# Shaping an antibody against osmotically-inducible protein Y

The target is osmotically-inducible protein Y from Pseudomonadota, or possibly one domain of it.

Target sequence: MLQRQKSEGTGGYIDDTVVTTKVKSALLADKTIKSTEISVETFKGKVQLSGFVSSSADANRAVQVTRGVAGVKSVENDMRIK

Its site joins helical residues (D15, V18, T21, K22, S25, A26, R67 and G68) with the loop from V69 to K73 and the strand residue S74. The binder is an antibody Fv.

Starting design: VH: QVQLQESGPGLVKPSETLSLTCTVSGFSISDSDLHWVRQAPGKGLEWLGVIYDGGNTHYNTPFTSRLTISVDTSKNQFSLKLSSVTAADTAVYYCARDGEDEEDHWGQGTLVTVSS VL: EIVLTQSPDFQSVTPKEKVTITCRASQSVLNELHWYQQKPDQSPKLLIKHASTLESGIPSRFSGSGSGTDFTLTINSLEAEDAATYYCQQRFIAPYTFGQGTKLEIK

Binder residues are marked HC (heavy chain) or LC (light chain) and numbered sequentially along each chain. All structures and binding outcomes here are a model's predictions, and none comes from an experiment. Each candidate is made from the best design so far, the template, and compared with it.

## 1. HC D31E/G54D

Problem: HC D31 has no steady target contact, and HC G54 only grazes target K73. What follows from lengthening one acid and adding another?

Solution: Predicted binding is essentially unchanged, so the template stays. The pose shifts and HC D54 forms a salt bridge with target R67. Exposed charge pairs may gain little over their interactions with water.

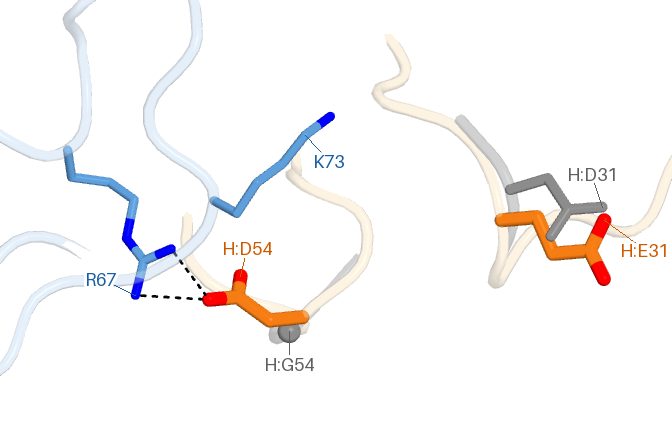
HC D31E/G54D with target R67 and K73, the old binder laid onto the new pose; old side chains are gray, new ones orange and target residues blue. Each close-up shows one of several predicted models, with close polar atoms joined by dashes; the text goes by what most predictions agree on, which may be fewer bonds.

## 2. LC F92L

Problem: LC F92, in CDR-L3, rests against target K22 and A26. How does leucine compare?

Solution: The candidate is predicted to bind worse and is dropped. The model cannot place it confidently. The broad ring probably covers this helix face better than a smaller, branched side chain.

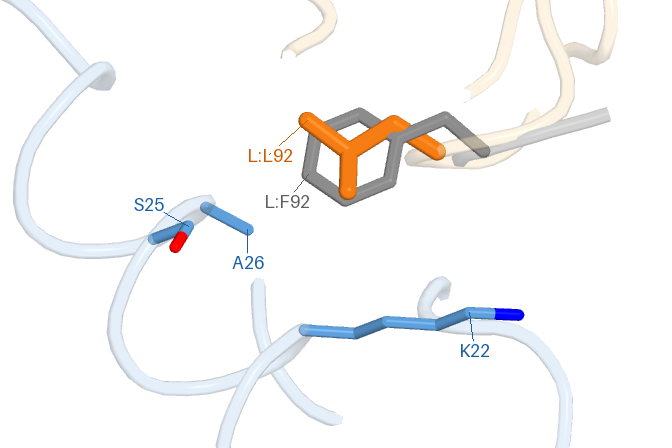
LC F92L with target K22, S25 and A26.

## 3. HC S30H/D101N

Problem: HC S30 makes no lasting contact, while HC D101 brushes target G11 and G12. What do histidine and a neutral amide bring?

Solution: The modelled interaction is about as strong as before, and neither substitution is kept. In a shifted pose, HC N101 hydrogen-bonds to target Q5, while HC H30 finds no steady partner.

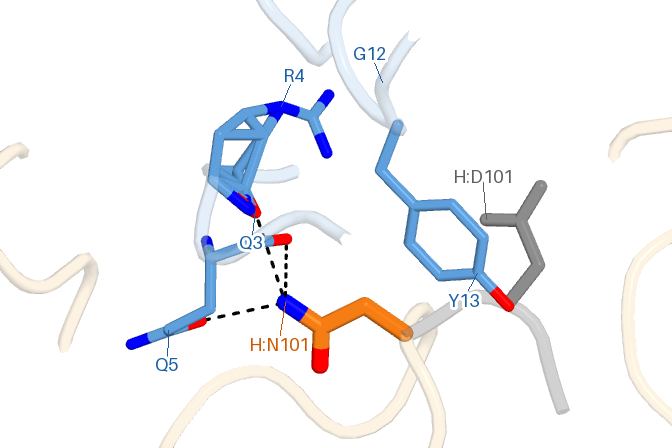
HC D101N with target Q3, R4, Q5, G12 and Y13.

## 4. HC D53L

Problem: HC D53, in CDR-H2, forms a salt bridge with target K73. What if it becomes hydrophobic?

Solution: Predicted binding holds level, and the template keeps aspartate. Leucine lies against target K73, so contact with the lysine's hydrocarbon stem may offset the lost charge pair.

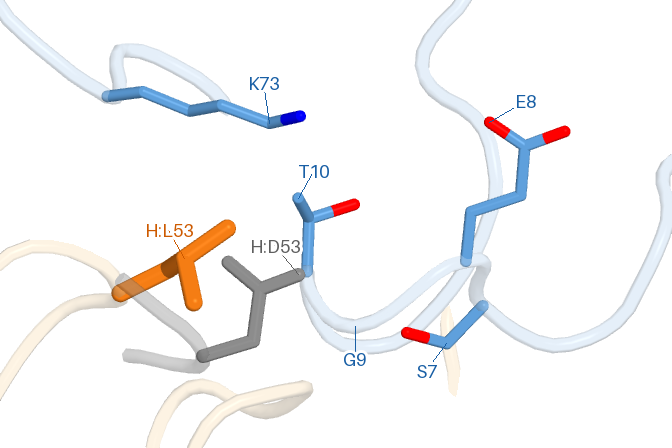
HC D53L with target S7, E8, G9, T10 and K73.

## 5. LC R91K

Problem: LC R91 just reaches target A70. Does the choice of positive side chain matter?

Solution: By the model, this candidate is about as likely to bind, and it is not adopted. Lysine makes the same marginal contact, suggesting that little depends on the arginine tip.

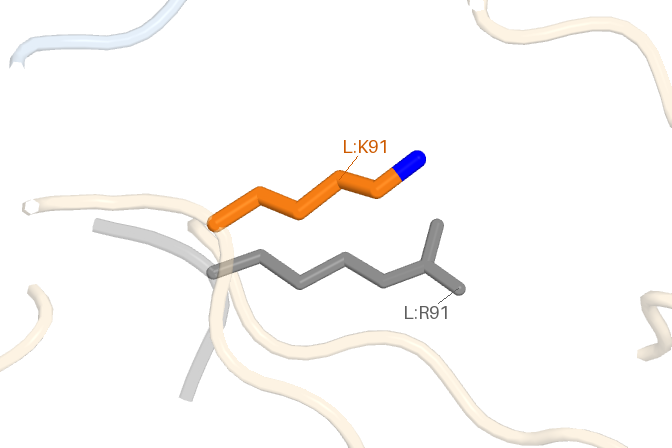
Close-up of LC R91K.

## 6. HC D33S/LC I93L

Problem: HC D33, in CDR-H1, has no stable target partner, and LC I93 leans on target A26. What comes of removing the acid and moving the hydrophobic branch?

Solution: Predicted binding is improved, and this becomes the template. The pose shifts, with LC L93 now against target G68 and V69 and HC S33 still unengaged. Leucine's shape may suit the end of that helix, but neither substitution is tested alone, so the credit cannot be assigned.

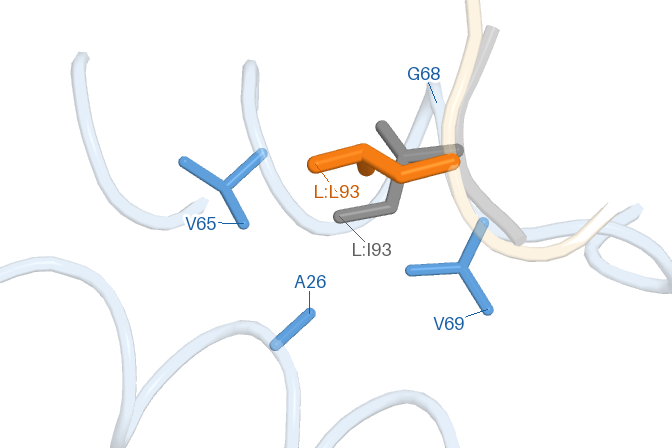
LC I93L with target A26, V65, G68 and V69.

## 7. HC E100G

Problem: In this template, HC E100 of CDR-H3 makes a salt bridge with target K22. What happens without its side chain?

Solution: The modelled interaction gets weaker, so glutamate stays. Glycine holds no steady contact. The lost charge pair is the likely cause, perhaps along with a floppier loop.

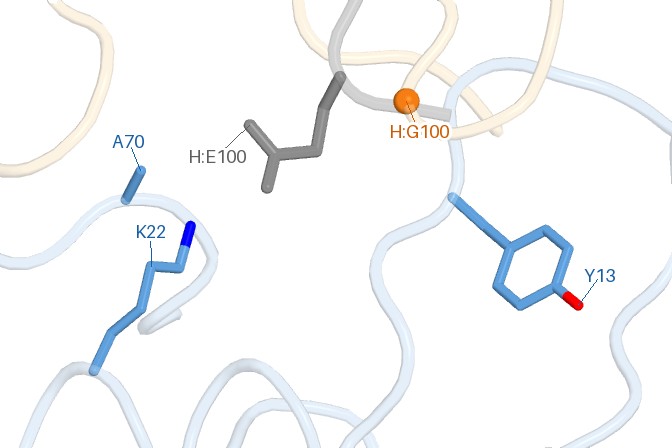
HC E100G with target Y13, K22 and A70.

## 8. LC F92L

Problem: LC F92 now covers target K22, S25 and A26, and its backbone hydrogen-bonds to that of target A70. How does leucine fare in this setting?

Solution: The candidate is far less likely to bind, by the model, and is discarded. No reliable arrangement emerges. Losses in both templates suggest that the ring's flat surface anchors the binder on this helix.

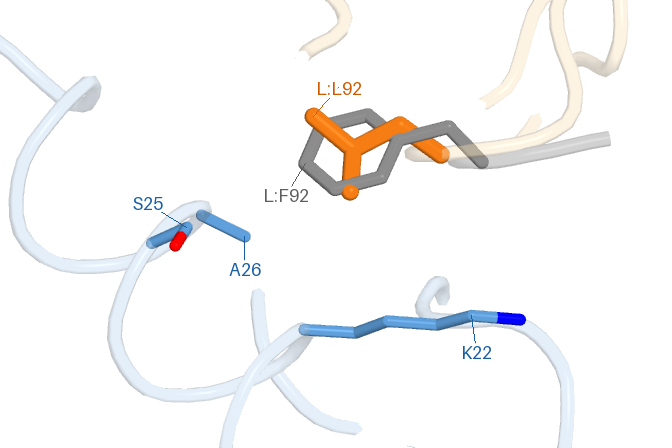
LC F92L beside target K22, S25 and A26.

## 9. HC D53Q

Problem: HC D53 still pairs with target K73. What does a longer, neutral, polar side chain do?

Solution: Predicted binding is reduced, and aspartate remains. Glutamine touches target K73 and hydrogen-bonds to it. Lost charge alone is an incomplete explanation, since leucine is tolerated in the starting design. Glutamine may offer neither a charge pair nor leucine's greasy surface, or the changed template may matter.

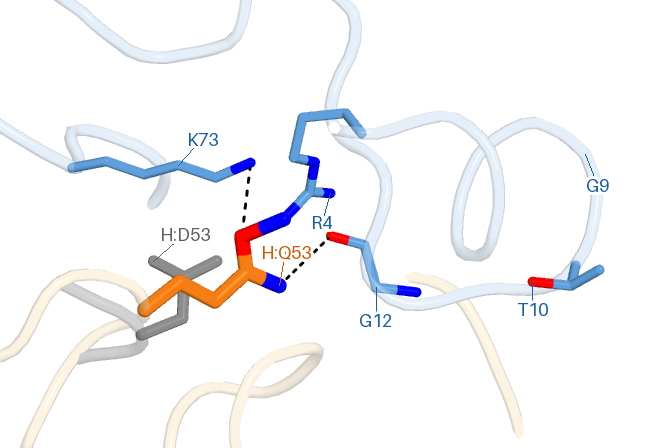
HC D53Q with target R4, G9, T10, G12 and K73.

## 10. LC E32L

Problem: LC E32, in CDR-L1, sits against target K22. How does a hydrophobic neighbor suit this lysine?

Solution: This candidate is predicted to bind far worse and is set aside. Its placement is too uncertain to read contacts from. Target K22 probably favors a nearby negative charge, even without a steady salt bridge to it.

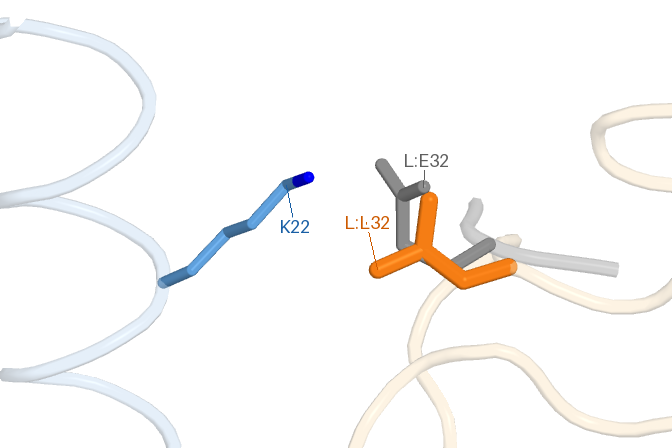
LC E32L with target K22.

## 11. LC L93W

Problem: LC L93 nestles against target G68 and V69. What is the effect of a large aromatic ring?

Solution: The modelled interaction gets much weaker, and leucine is retained. The model settles on no trustworthy pose. With isoleucine and leucine both accommodated, tryptophan is plausibly too bulky.

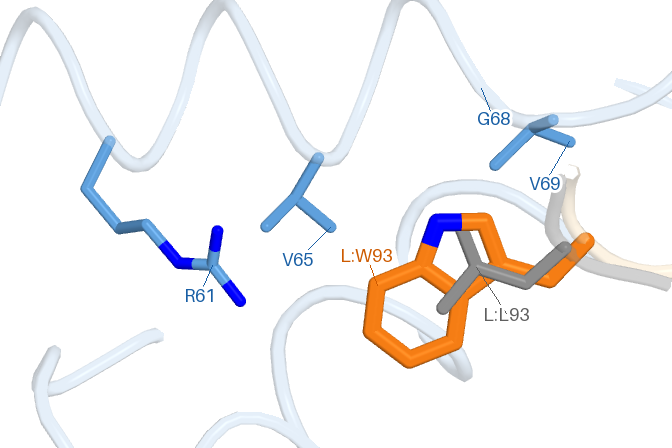
LC L93W with target R61, V65, G68 and V69.

## 12. HC E102Y

Problem: HC E102, in CDR-H3, contacts target G12. What does trading the acid for tyrosine do?

Solution: By the model, binding is less likely, so the template stands. The pose moves and tyrosine finds no lasting contact, although HC D101 gains a salt bridge with target K22. That bridge apparently does not make up for what is lost.

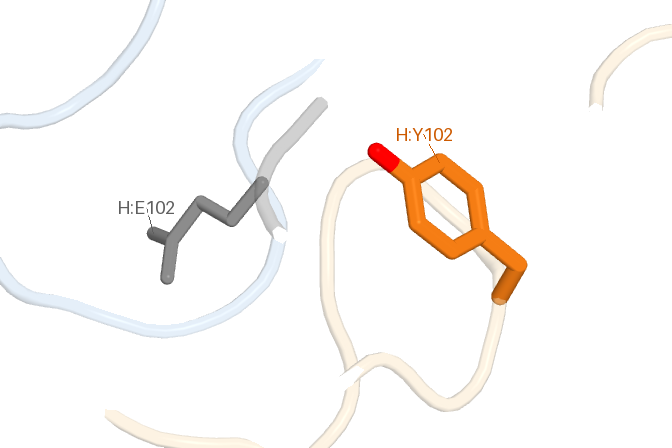
HC E102Y, with the old binder laid onto the new pose.

## 13. LC Y96I

Problem: LC Y96, in CDR-L3, hydrogen-bonds to the backbone of target G68 and lies against target A70. What happens with a smaller side chain lacking the hydroxyl?

Solution: Predicted binding is greatly improved, giving a new template. LC I96 itself has no steady contact, and LC L93 and LC A94 no longer press against target G68. In the shifted pose, however, HC Y52 gains contact with target G71 and V72 and hydrogen-bonds to the G71 backbone. Removing the bulky LC ring may let the heavy chain settle onto this loop.

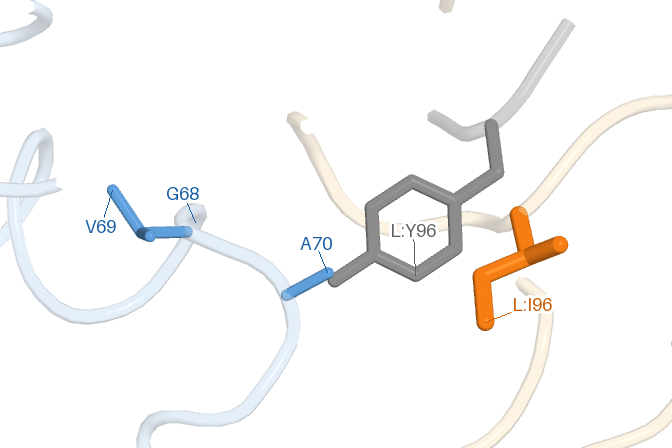
LC Y96I with target G68, V69 and A70.

## 14. HC D98L

Problem: HC D98, in CDR-H3, has no persistent target contact. What does leucine change?

Solution: The candidate is predicted to bind about equally well and is not carried forward. Leucine is likewise unengaged, which probably explains the indifference.

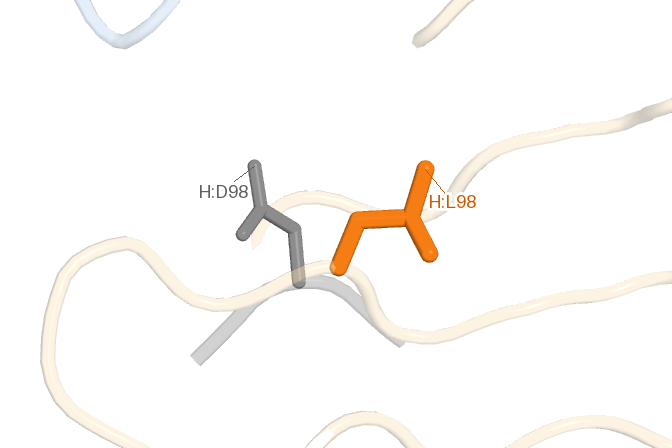
HC D98L, with the old binder superimposed on the new pose.

## 15. HC Y52T

Problem: HC Y52, in CDR-H2, spans target G71, V72 and K73 and hydrogen-bonds to the G71 backbone. How does a shorter hydroxyl-bearing side chain compare?

Solution: Predicted binding is sharply reduced, so tyrosine stays. The pose shifts, and threonine keeps only the contact with target K73. It seems too short to cover the loop or reach its backbone.

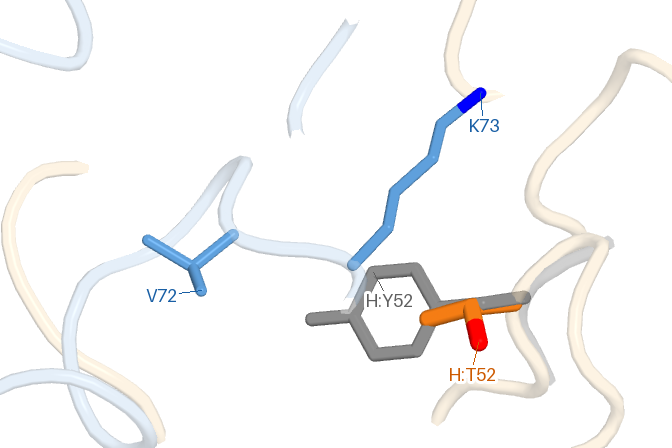
HC Y52T with target V72 and K73, the old binder laid onto the new pose.

## 16. HC T57I

Problem: HC T57, in CDR-H2, makes no steady contact. What follows from a hydrophobic side chain with similar branching?

Solution: The modelled interaction gets stronger, and the substitution joins the template. Isoleucine only skims target R67. Its neighbor HC N56 loses a hydrogen bond to the target K73 backbone but gains others to the R67 side chain and the backbones of target R67 and V72. The benefit is probably indirect, through repositioning that asparagine.

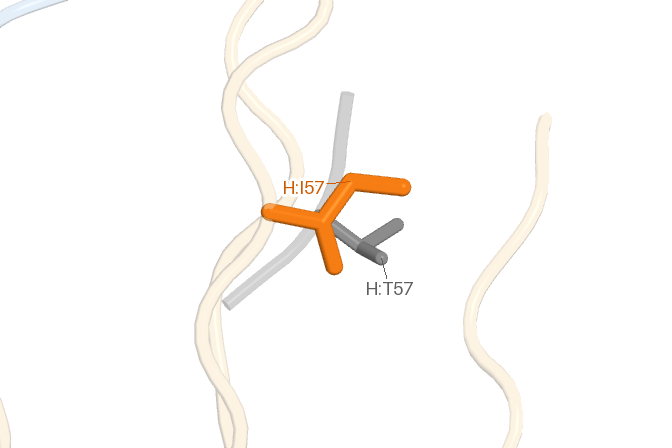
Close-up of HC T57I.

## The resulting design

Candidate 16 is the best overall, carrying HC D33S/T57I and LC I93L/Y96I. It is predicted to bind far better than the starting design, with a confidently modelled interface.

Final design: VH: QVQLQESGPGLVKPSETLSLTCTVSGFSISDSSLHWVRQAPGKGLEWLGVIYDGGNIHYNTPFTSRLTISVDTSKNQFSLKLSSVTAADTAVYYCARDGEDEEDHWGQGTLVTVSS VL: EIVLTQSPDFQSVTPKEKVTITCRASQSVLNELHWYQQKPDQSPKLLIKHASTLESGIPSRFSGSGSGTDFTLTINSLEAEDAATYYCQQRFLAPITFGQGTKLEIK

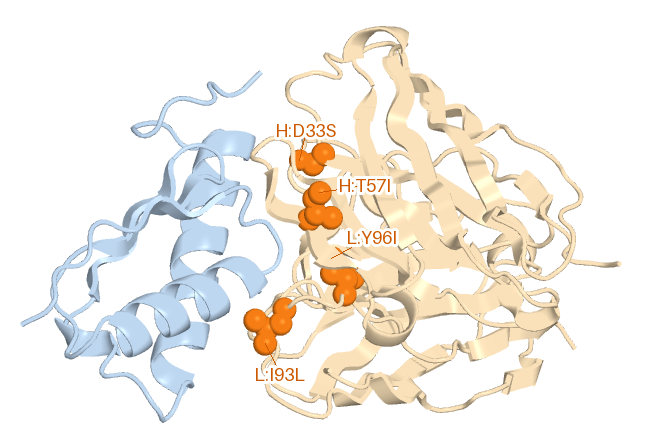
The final complex, with the target pale blue, the binder pale orange and side chains that differ from the start as orange spheres.

## What this target wants

On the helix bearing target K22, S25 and A26, the predictions favor an aromatic ring at LC 92 and an acid at LC 32, which finally forms a salt bridge with K22. Glutamate is also preferred to the alternatives tried at HC 100 and HC 102, although HC E100 ends up near the like charge of target D15, so its value may depend on the pose.

From target R67 to K73, they favor close fit and hydrogen bonds to the target backbone, supplied by HC Y52, HC N56, HC H58 and the backbones of LC F92 and LC A94. Aspartate at HC 53 complements target K73. Medium-sized aliphatic side chains suit LC 93 and LC 96, which finish against target V69 and A70 respectively, and also HC 57.

The predictions argue against shrinking the rings at HC 52 or LC 92, making LC 32 hydrophobic, or crowding LC 93. An added salt bridge or hydrogen bond does not by itself promise better predicted binding, while a side chain that hardly meets the target may help other residues fit.